Designing a minibinder for a bacterial YbhB/YbcL family protein

The target is a bacterial YbhB/YbcL family Raf kinase inhibitor-like protein.

Target sequence: MSLQLTSTSFEAGGEIPRRHTCEGEDLSPPLAWTGVPEGTESFALIVDDPDAPDPRAPRMTWVHWVLYDLPADVRELPEGVRTLPPGTREGKNDWRRTGYGGPCPPIGRHRYVHKLYALDAVLGDLGTPTKAELEAAMKGHVLARAELVGTYRKSAR

Starting binder sequence: MTEEEMFEEMREIMKGLTPDEVYALLGQIGFFEAFEKVKEKNGLEGVELELEDYESPEEFEEALIELIKKHPELRPLAEVFKRFKEEQ

The two are predicted to dock like this:
Amino acid sequence: MSLQLTSTSFEAGGEIPRRHTCEGEDLSPPLAWTGVPEGTESFALIVDDPDAPDPRAPRMTWVHWVLYDLPADVRELPEGVRTLPPGTREGKNDWRRTGYGGPCPPIGRHRYVHKLYALDAVLGDLGTPTKAELEAAMKGHVLARAELVGTYRKSAR
Amino acid sequence: MTEEEMFEEMREIMKGLTPDEVYALLGQIGFFEAFEKVKEKNGLEGVELELEDYESPEEFEEALIELIKKHPELRPLAEVFKRFKEEQ
């Protein structure tokens, strides 16, 4: 059974509800996973947007959420999570702060890729790492990876 | 392009955005990356402009404009905005 990541708020490839975006309450989506491999000691979660600033001419990937050291017995994060599971550590998104930042694409419909990694180790205190720093620390420890893609386009004003 | 036309384009691009939107837009179009490179090339490493230091995006916009007026070496930063607008 392979690692799988889902949300009760949107289907894979579907539109992310407004409440999870800058046009609403900016609440993190509910996430759940199954198919956890044997030997998993922790999880990491990275949410990013590869279509920034414009999906017709993307320049860079914008990072929305970085979590690591999620406990091996955790199988979900509730909508708008504020109290993370004990032991969970945070990294920096591309606004240079911890926590979730919701979709807010300046132009067009962007993809928001939610990436869950099952790791064979607890990484320990890395401070508040960037995505790149977390990825470097995960190297050699990834047992499995799952993706869930949602999309969003801002309302016309 | 005249100096005034350049500043008008910068204002138009940022018009109506929240602080978080301005920050993300600047990052996504490569403004912060260009800012650091131009500072390094011109010995201006001590020059800083932080979005959180301003009460509104409009105050940040004007601070950026004033900074470019004060340090003409930063004028090439306007090309980042021009390239983004032309791609639209």
């Amino acid at each position: 059974m392979s690692l799988q990541l889902t949300s009760t708020s949107f289907e894979a490839g579907g539109e992310i509800p407004r409440r999870h975006t800058c046009e609403g309450e900016d609440l993190s989506p509910p996430l759940a996973w199954t198919g956890v491999p044997e030997g998993t000691e922790s999880f990491a979660l990275i949410v990013d947007d590869p279509d920034a600033p414009d999906p017709r001419a993307p320049r860079m990937t914008w990072v929305h959420w970085v979590l690591y050291d999620l406990p091996a017995d955790v199988r979900e994060l509730p909508e708008g999570v504020r109290t993370l599971p004990p032991g969970t550590r945070e990294g920096k998104n591309d606004w240079r702060r911890t926590g979730y930042g919701g979709p807010c694409p300046p132009i067009g419909r962007h993809r928001y890729v939610h990436k869950l990694y099952a790791l064979d180790a607890v990484l320990g205190d890395l401070g508040t790492p960037t995505k790149a720093e977390l990825e470097a620390a995960m190297k050699g420890h990834v047992l499995a990876r799952a993706e869930l893609v949602g999309t969003y386009r801002k309302s016309a004003r | 392009m005249t100096e005034e036309e350049m500043f008008e384009e910068m204002r138009e691009i940022m018009k109506g955005l929240t602080p978080d939107e301005v920050y993300a837009l600047l990052g996504q179009i490569g403004f912060f990356e260009a800012f650091e490179k131009v500072k390094e090339k011109n010995g201006l490493e001590g020059v800083e402009l932080e979005l959180e230091d301003y009460e509104s995006p409009e105050e940040f916009e004007e601070a950026l404009i004033e900074l470019i007026k004060k340090h003409p070496e930063l004028r090439p930063l306007a090309e980042v905005f021009k390239r983004f607008k032309e791609e639209q």

Every structure and every effect on binding described here is predicted by computation, not measured.

What happens when the binder takes p.Ile29Glu in helix 2 and p.Glu33Arg in helix 3?

Prediction: The modelled interface deteriorates sharply, and no reliable pose emerges. In the starting design, Ile29 rests against target Pro53 and Glu33 forms a salt bridge with target Arg59. A charge beside the proline ring and an arginine facing another arginine could both be harmful.

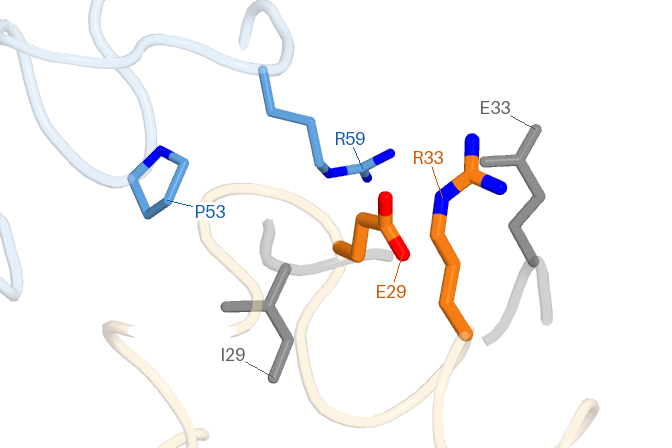
Changes p.Ile29Glu and p.Glu33Arg overlaid on the earlier pose near target Pro53 and Arg59, with old side chains gray, new ones orange and target residues blue. These views use one predicted model apiece and draw its polar contacts as dashes; the description keeps to bonds found in a majority of the models.

How does a mutant with p.Asp20Glu and p.Gln28His, both in helix 2, fare?

Prediction: The modelled interface deteriorates greatly, leaving the binder's placement uncertain. Asp20 normally engages target Trp95 and Arg97, while Gln28 nestles among target Ala52, Pro53, Met60 and Trp62. A longer acid or a rigid ring may fit these sites poorly.

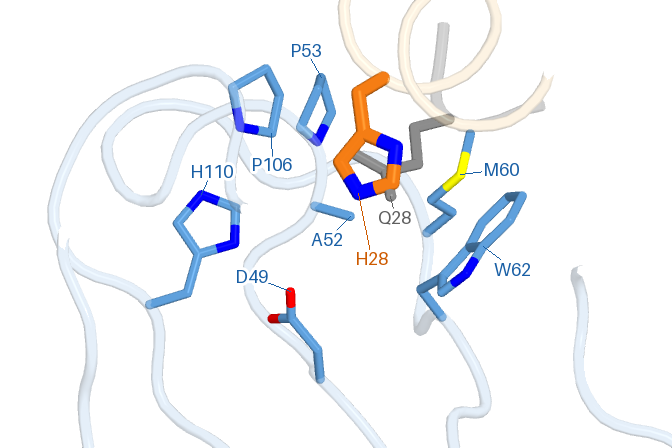
Change p.Gln28His near target Ala52, Pro53, Met60 and Trp62.

What follows from p.Tyr23Met in helix 2 with p.Lys41Glu in helix 3?

Prediction: The modelled interface improves, making this the best design so far. Met23 keeps tyrosine's contacts with target Trp95 and Arg96 but leaves Trp62. Binder Ala24 trades target Trp62 for Cys104, Gln28 reaches target Pro106, and binder Gly27 and Gln28 lose backbone hydrogen bonds to target Arg59. Flexible methionine may let the helix resettle, although position 41, without lasting target contact, could contribute indirectly. Both changes carry forward.

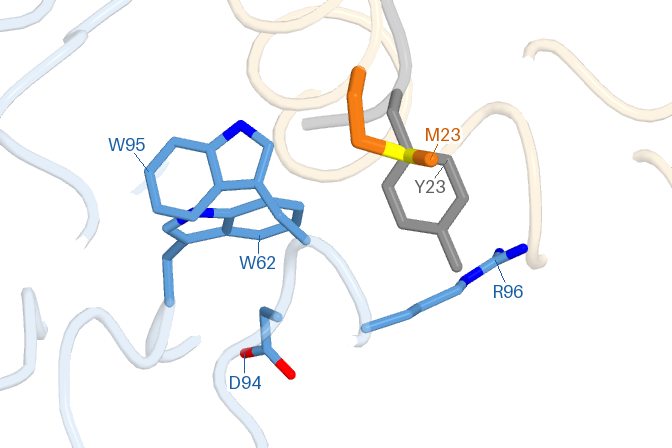
Change p.Tyr23Met beside target Trp62, Asp94, Trp95 and Arg96.

What do p.Glu21Pro in helix 2 and p.Gly30Leu in the following loop do?

Prediction: The modelled interface deteriorates severely, with no dependable pose. Glu21 lies against target Cys22 and Cys104 and pairs with target Lys154, a salt bridge proline cannot make. Gly30 has no lasting target contact, but leucine might strain its loop.

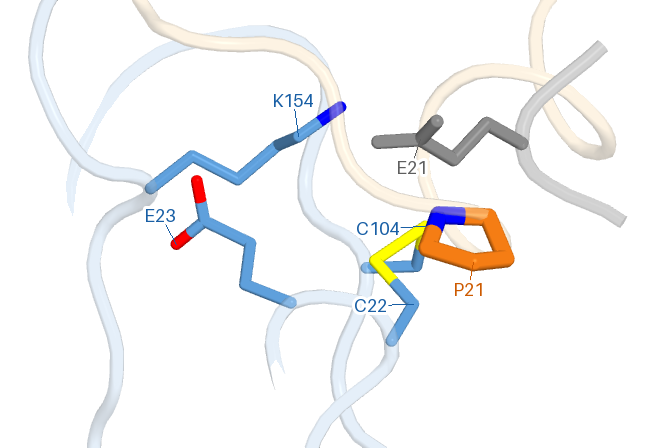
Change p.Glu21Pro overlaid on the earlier pose near target Cys22, Cys104 and Lys154.

What about p.Asp20Asn alone, in helix 2?

Prediction: The modelled interface improves, and Asn20 joins the best design so far. It retains the packing and backbone hydrogen bond with target Trp95, and exchanges the salt bridge to target Arg97 for hydrogen bonds to both residues. The neutral amide probably also helps by removing a negative charge close to target Asp26.

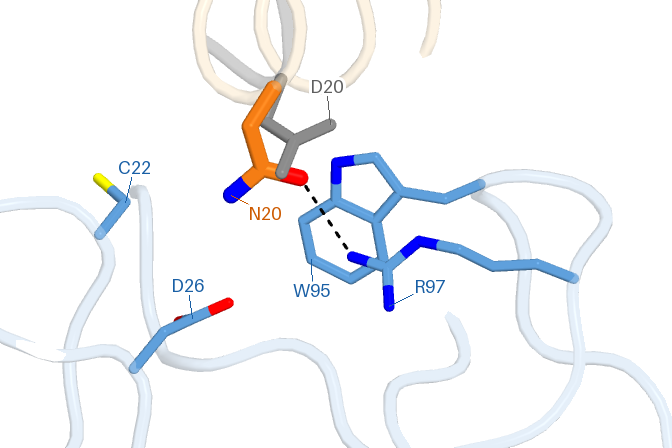
Change p.Asp20Asn among target Cys22, Asp26, Trp95 and Arg97.

How does the binder respond to p.Lys15Glu in a loop and p.Met23Trp in helix 2?

Prediction: The modelled interface deteriorates markedly. Trp23 keeps contact with target Trp95 and Arg96, adding Trp62 and a hydrogen bond to the target's Asp94 backbone. Glu15 loses lysine's faint contact with target Arg157. These contacts do not explain so large a decline.

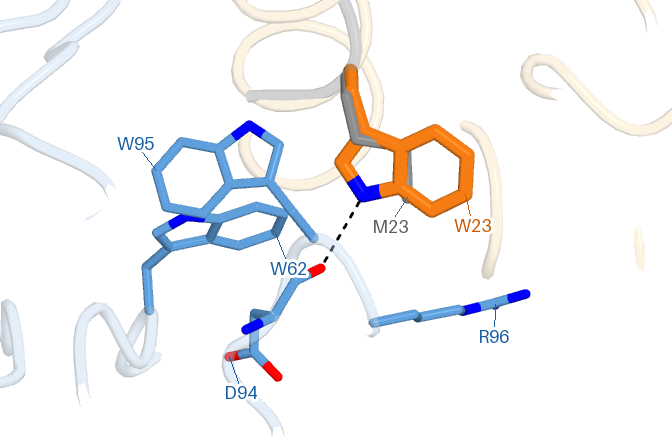
Change p.Met23Trp beside target Trp62, Asp94, Trp95 and Arg96.

What comes of p.Leu17Gln in the loop before helix 2 and p.Ile29Gln within that helix?

Prediction: The modelled interface deteriorates greatly. Gln17 grazes target Lys154 as well as Arg157, while Gln29 sits more fully against target Pro53 and makes a backbone hydrogen bond to Arg59. Binder Glu87 gains target Ile107, but Asn20 loses its hydrogen bond to target Arg97. That loss may matter, as may replacing hydrophobic residues that could support the binder's fold.

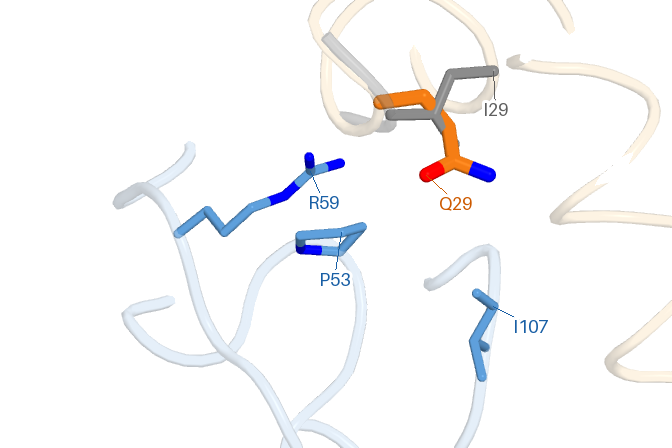
Change p.Ile29Gln near target Pro53, Arg59 and Ile107.

What if p.Gln28Trp in helix 2 accompanies p.Phe84Ile in helix 5?

Prediction: The modelled interface deteriorates sharply, and the mutant cannot be placed reliably. Gln28 now fits among target Ala52, Pro53, Trp62 and Pro106 and hydrogen-bonds to the Cys104 backbone, while Phe84 covers target Pro106 and Ile107. Tryptophan may crowd the first site, and isoleucine may cover the second poorly.

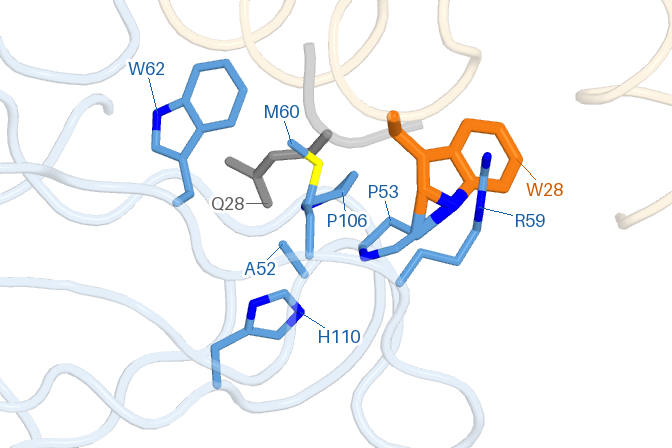
Change p.Gln28Trp among target Ala52, Pro53, Trp62 and Pro106.

How do p.Lys15Leu in the loop and p.Phe84Leu in helix 5 compare with the best design so far?

Prediction: With this pair, the modelled interface deteriorates. Position 15 still only brushes target Arg157, while Leu84 keeps target Ile107 but loses Pro106. This suggests that an aromatic ring spans the patch better, though neither change is tested alone.

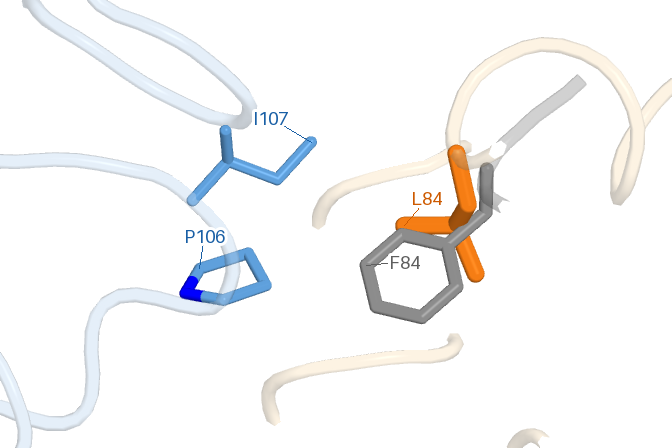
Change p.Phe84Leu beside target Pro106 and Ile107.

What results from p.Gln28Phe in helix 2 and p.Phe84Glu in helix 5?

Prediction: The modelled interface deteriorates severely, and no convincing pose remains. Phe28 cannot reproduce glutamine's hydrogen bond to the target's Cys104 backbone, and Glu84 would bring charge to the nonpolar target residues Pro106 and Ile107. Either could be responsible.

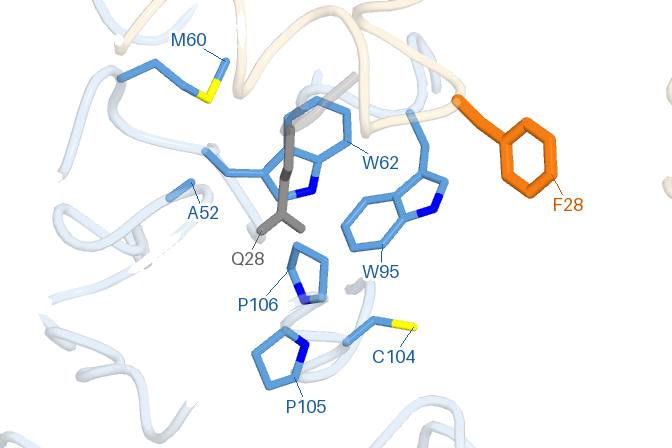
Change p.Gln28Phe overlaid on the earlier pose near target Ala52, Trp62, Cys104 and Pro106.

Where do p.Ala24Tyr in helix 2 and p.Glu87Ile in helix 5 lead?

Prediction: The modelled interface deteriorates greatly, leaving the pose unresolved. Ala24 tucks against target Trp95 and Cys104, where tyrosine probably lacks room. Removing Glu87's charge from beside target Asp54 does not rescue the mutant.

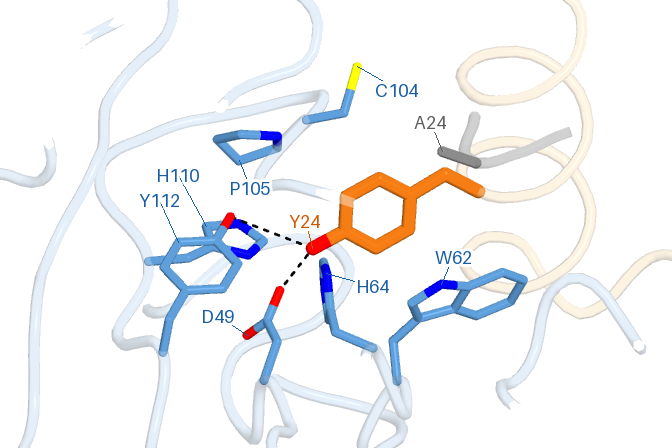
Change p.Ala24Tyr near target Asp49, Trp62, Cys104 and His110.

What is the effect of p.Pro72Gly and p.Phe84Tyr, both in helix 5?

Prediction: The modelled interface improves, so both changes enter the best design so far. Tyr84 preserves the aromatic contact with target Pro106 and Ile107, and position 72 has no lasting target contact before or after. Binder Ile29 gains target Pro106, while Gln28 leaves target Pro53. A subtle repacking may help, but neither change can take sole credit.

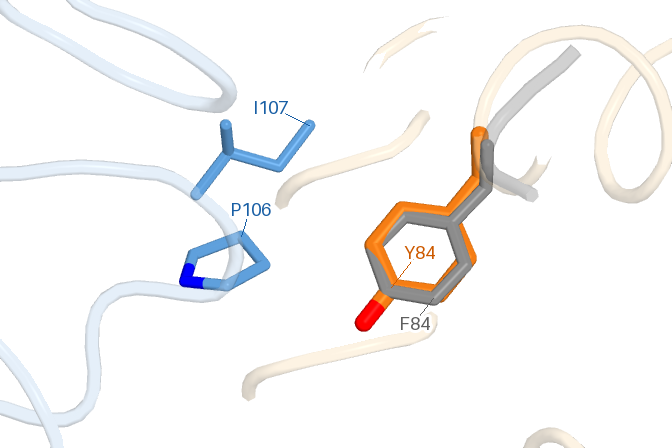
Change p.Phe84Tyr beside target Pro106 and Ile107.

What happens with p.Arg83Glu and p.Glu87Ala, also in helix 5?

Prediction: The modelled interface holds about level, and neither change is kept. Glu83 makes no lasting contact but removes a positive charge near target Arg59. Ala87 sheds both the repulsion with target Asp54 and the salt bridge to Arg59, gaining a backbone hydrogen bond to target Arg56. Gains and losses plausibly cancel.

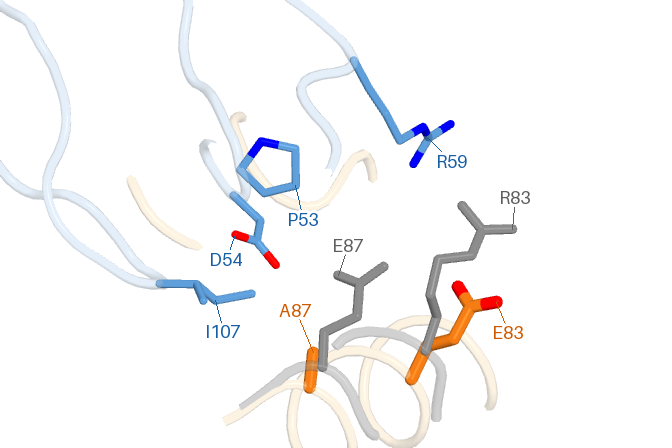
Changes p.Arg83Glu and p.Glu87Ala near target Pro53, Asp54, Arg59 and Ile107.

How does a mutant combining p.Leu17Val in the loop with p.Val80Ile in helix 5 fare?

Prediction: Its modelled interface deteriorates sharply. Val17 brushes target Arg157 but no longer Lys154, and position 80 stays off the interface. Elsewhere, binder Lys15 and Gln28 lose hydrogen bonds to target Arg157 and Cys104, and Ile29 leaves target Pro106. New contacts from binder Glu21 to target Arg157 and Gln28 to target Pro53 apparently do not compensate. Altered internal packing may shift the binding face.

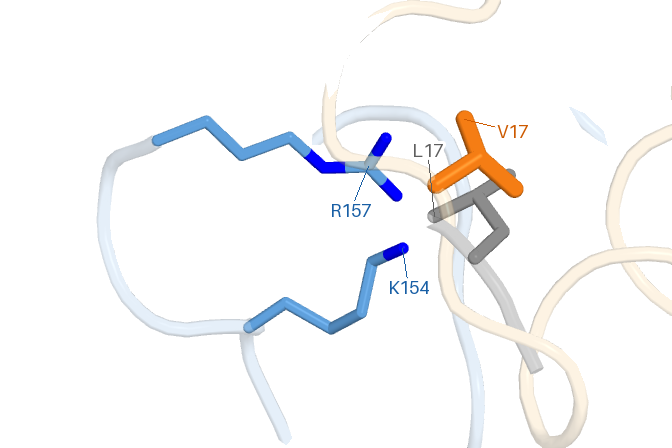
Change p.Leu17Val near target Lys154 and Arg157.

What do p.Glu12Val in helix 1 and p.Arg83Phe in helix 5 bring?

Prediction: The modelled interface deteriorates. Position 12 still grazes target Arg157, Phe83 replaces charge repulsion with packing against target Pro53 and Arg59, and binder Gln28 regains Pro53. However, binder Asn20 loses packing and a hydrogen bond with target Trp95, and Glu87 loses its salt bridge to target Arg59. Those losses may outweigh the gains.

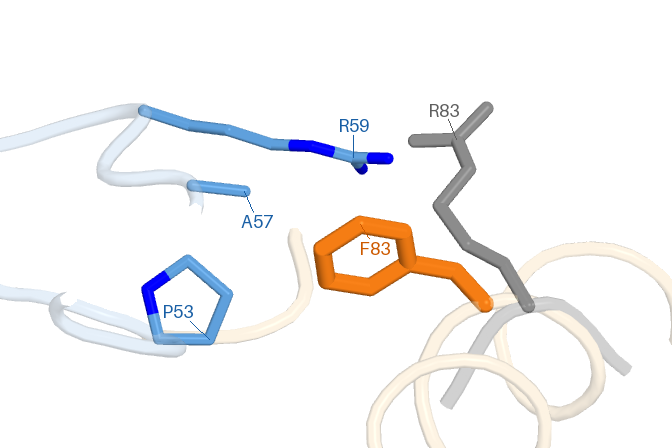
Change p.Arg83Phe beside target Pro53, Ala57 and Arg59.

What follows from p.Gly16Glu in the loop and p.Phe32Leu in helix 3?

Prediction: The modelled interface deteriorates greatly. Neither original residue contacts the target consistently, nor does Glu16, and Leu32 only skims target Arg96. Binder Lys15 loses its backbone hydrogen bond to target Arg157. A disturbed loop or core is possible, but the contacts explain little.

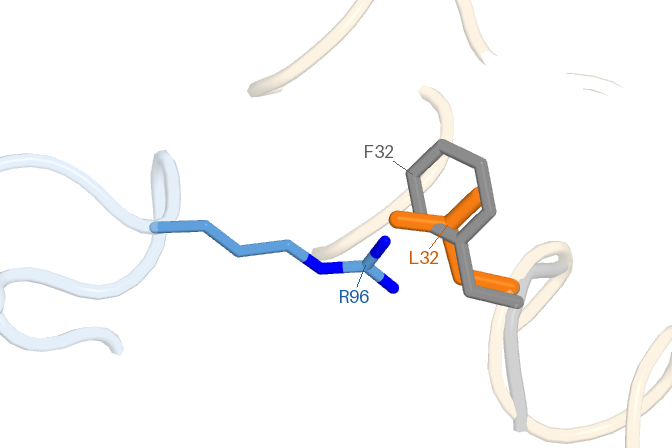
Change p.Phe32Leu near target Arg96.

The best design overall carries p.Asp20Asn, p.Tyr23Met, p.Lys41Glu, p.Pro72Gly and p.Phe84Tyr. Its modelled interface improves greatly on the starting one and is predicted with confidence.

Final binder sequence: MTEEEMFEEMREIMKGLTPNEVMALLGQIGFFEAFEKVKEENGLEGVELELEDYESPEEFEEALIELIKKHGELRPLAEVFKRYKEEQ

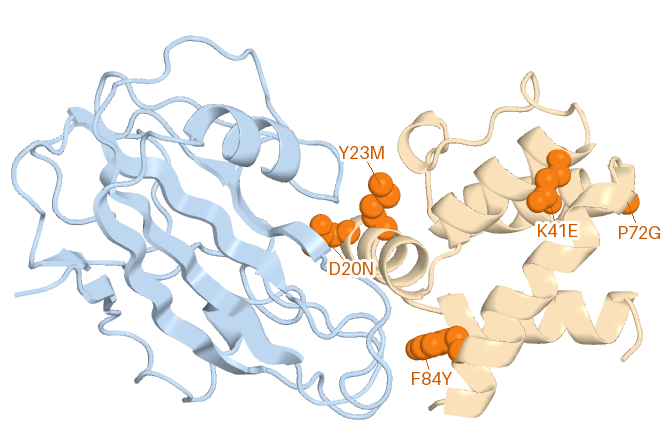
The whole final complex, with the target pale blue, the binder pale orange and side chains that differ from the start as orange spheres.

The predictions favor a binder whose helix 2 carries most of the interface. The clearest preference, from a change tested alone, is neutral Asn20, which hydrogen-bonds to target Trp95 and Arg97 without repelling Asp26. The rest is inferred from paired changes: acidic Glu21 facing target Lys154, flexible Met23 against target Trp95 and Arg96, small Ala24 beside target Cys104, and Gln28 fitting against target Trp62 while bonding to the Cys104 backbone. Hydrophobic Ile29 meets target Pro106, and an aromatic residue at position 84 in helix 5 spans target Pro106 and Ile107.

The predictions argue against rings at binder positions 24 and 28, polar replacements at 29 and nonaromatic ones at 84. They also favor leaving the binder's loop at 15 to 17 and Gly30 intact, since mutants altering them fare worse even though these residues make little direct contact.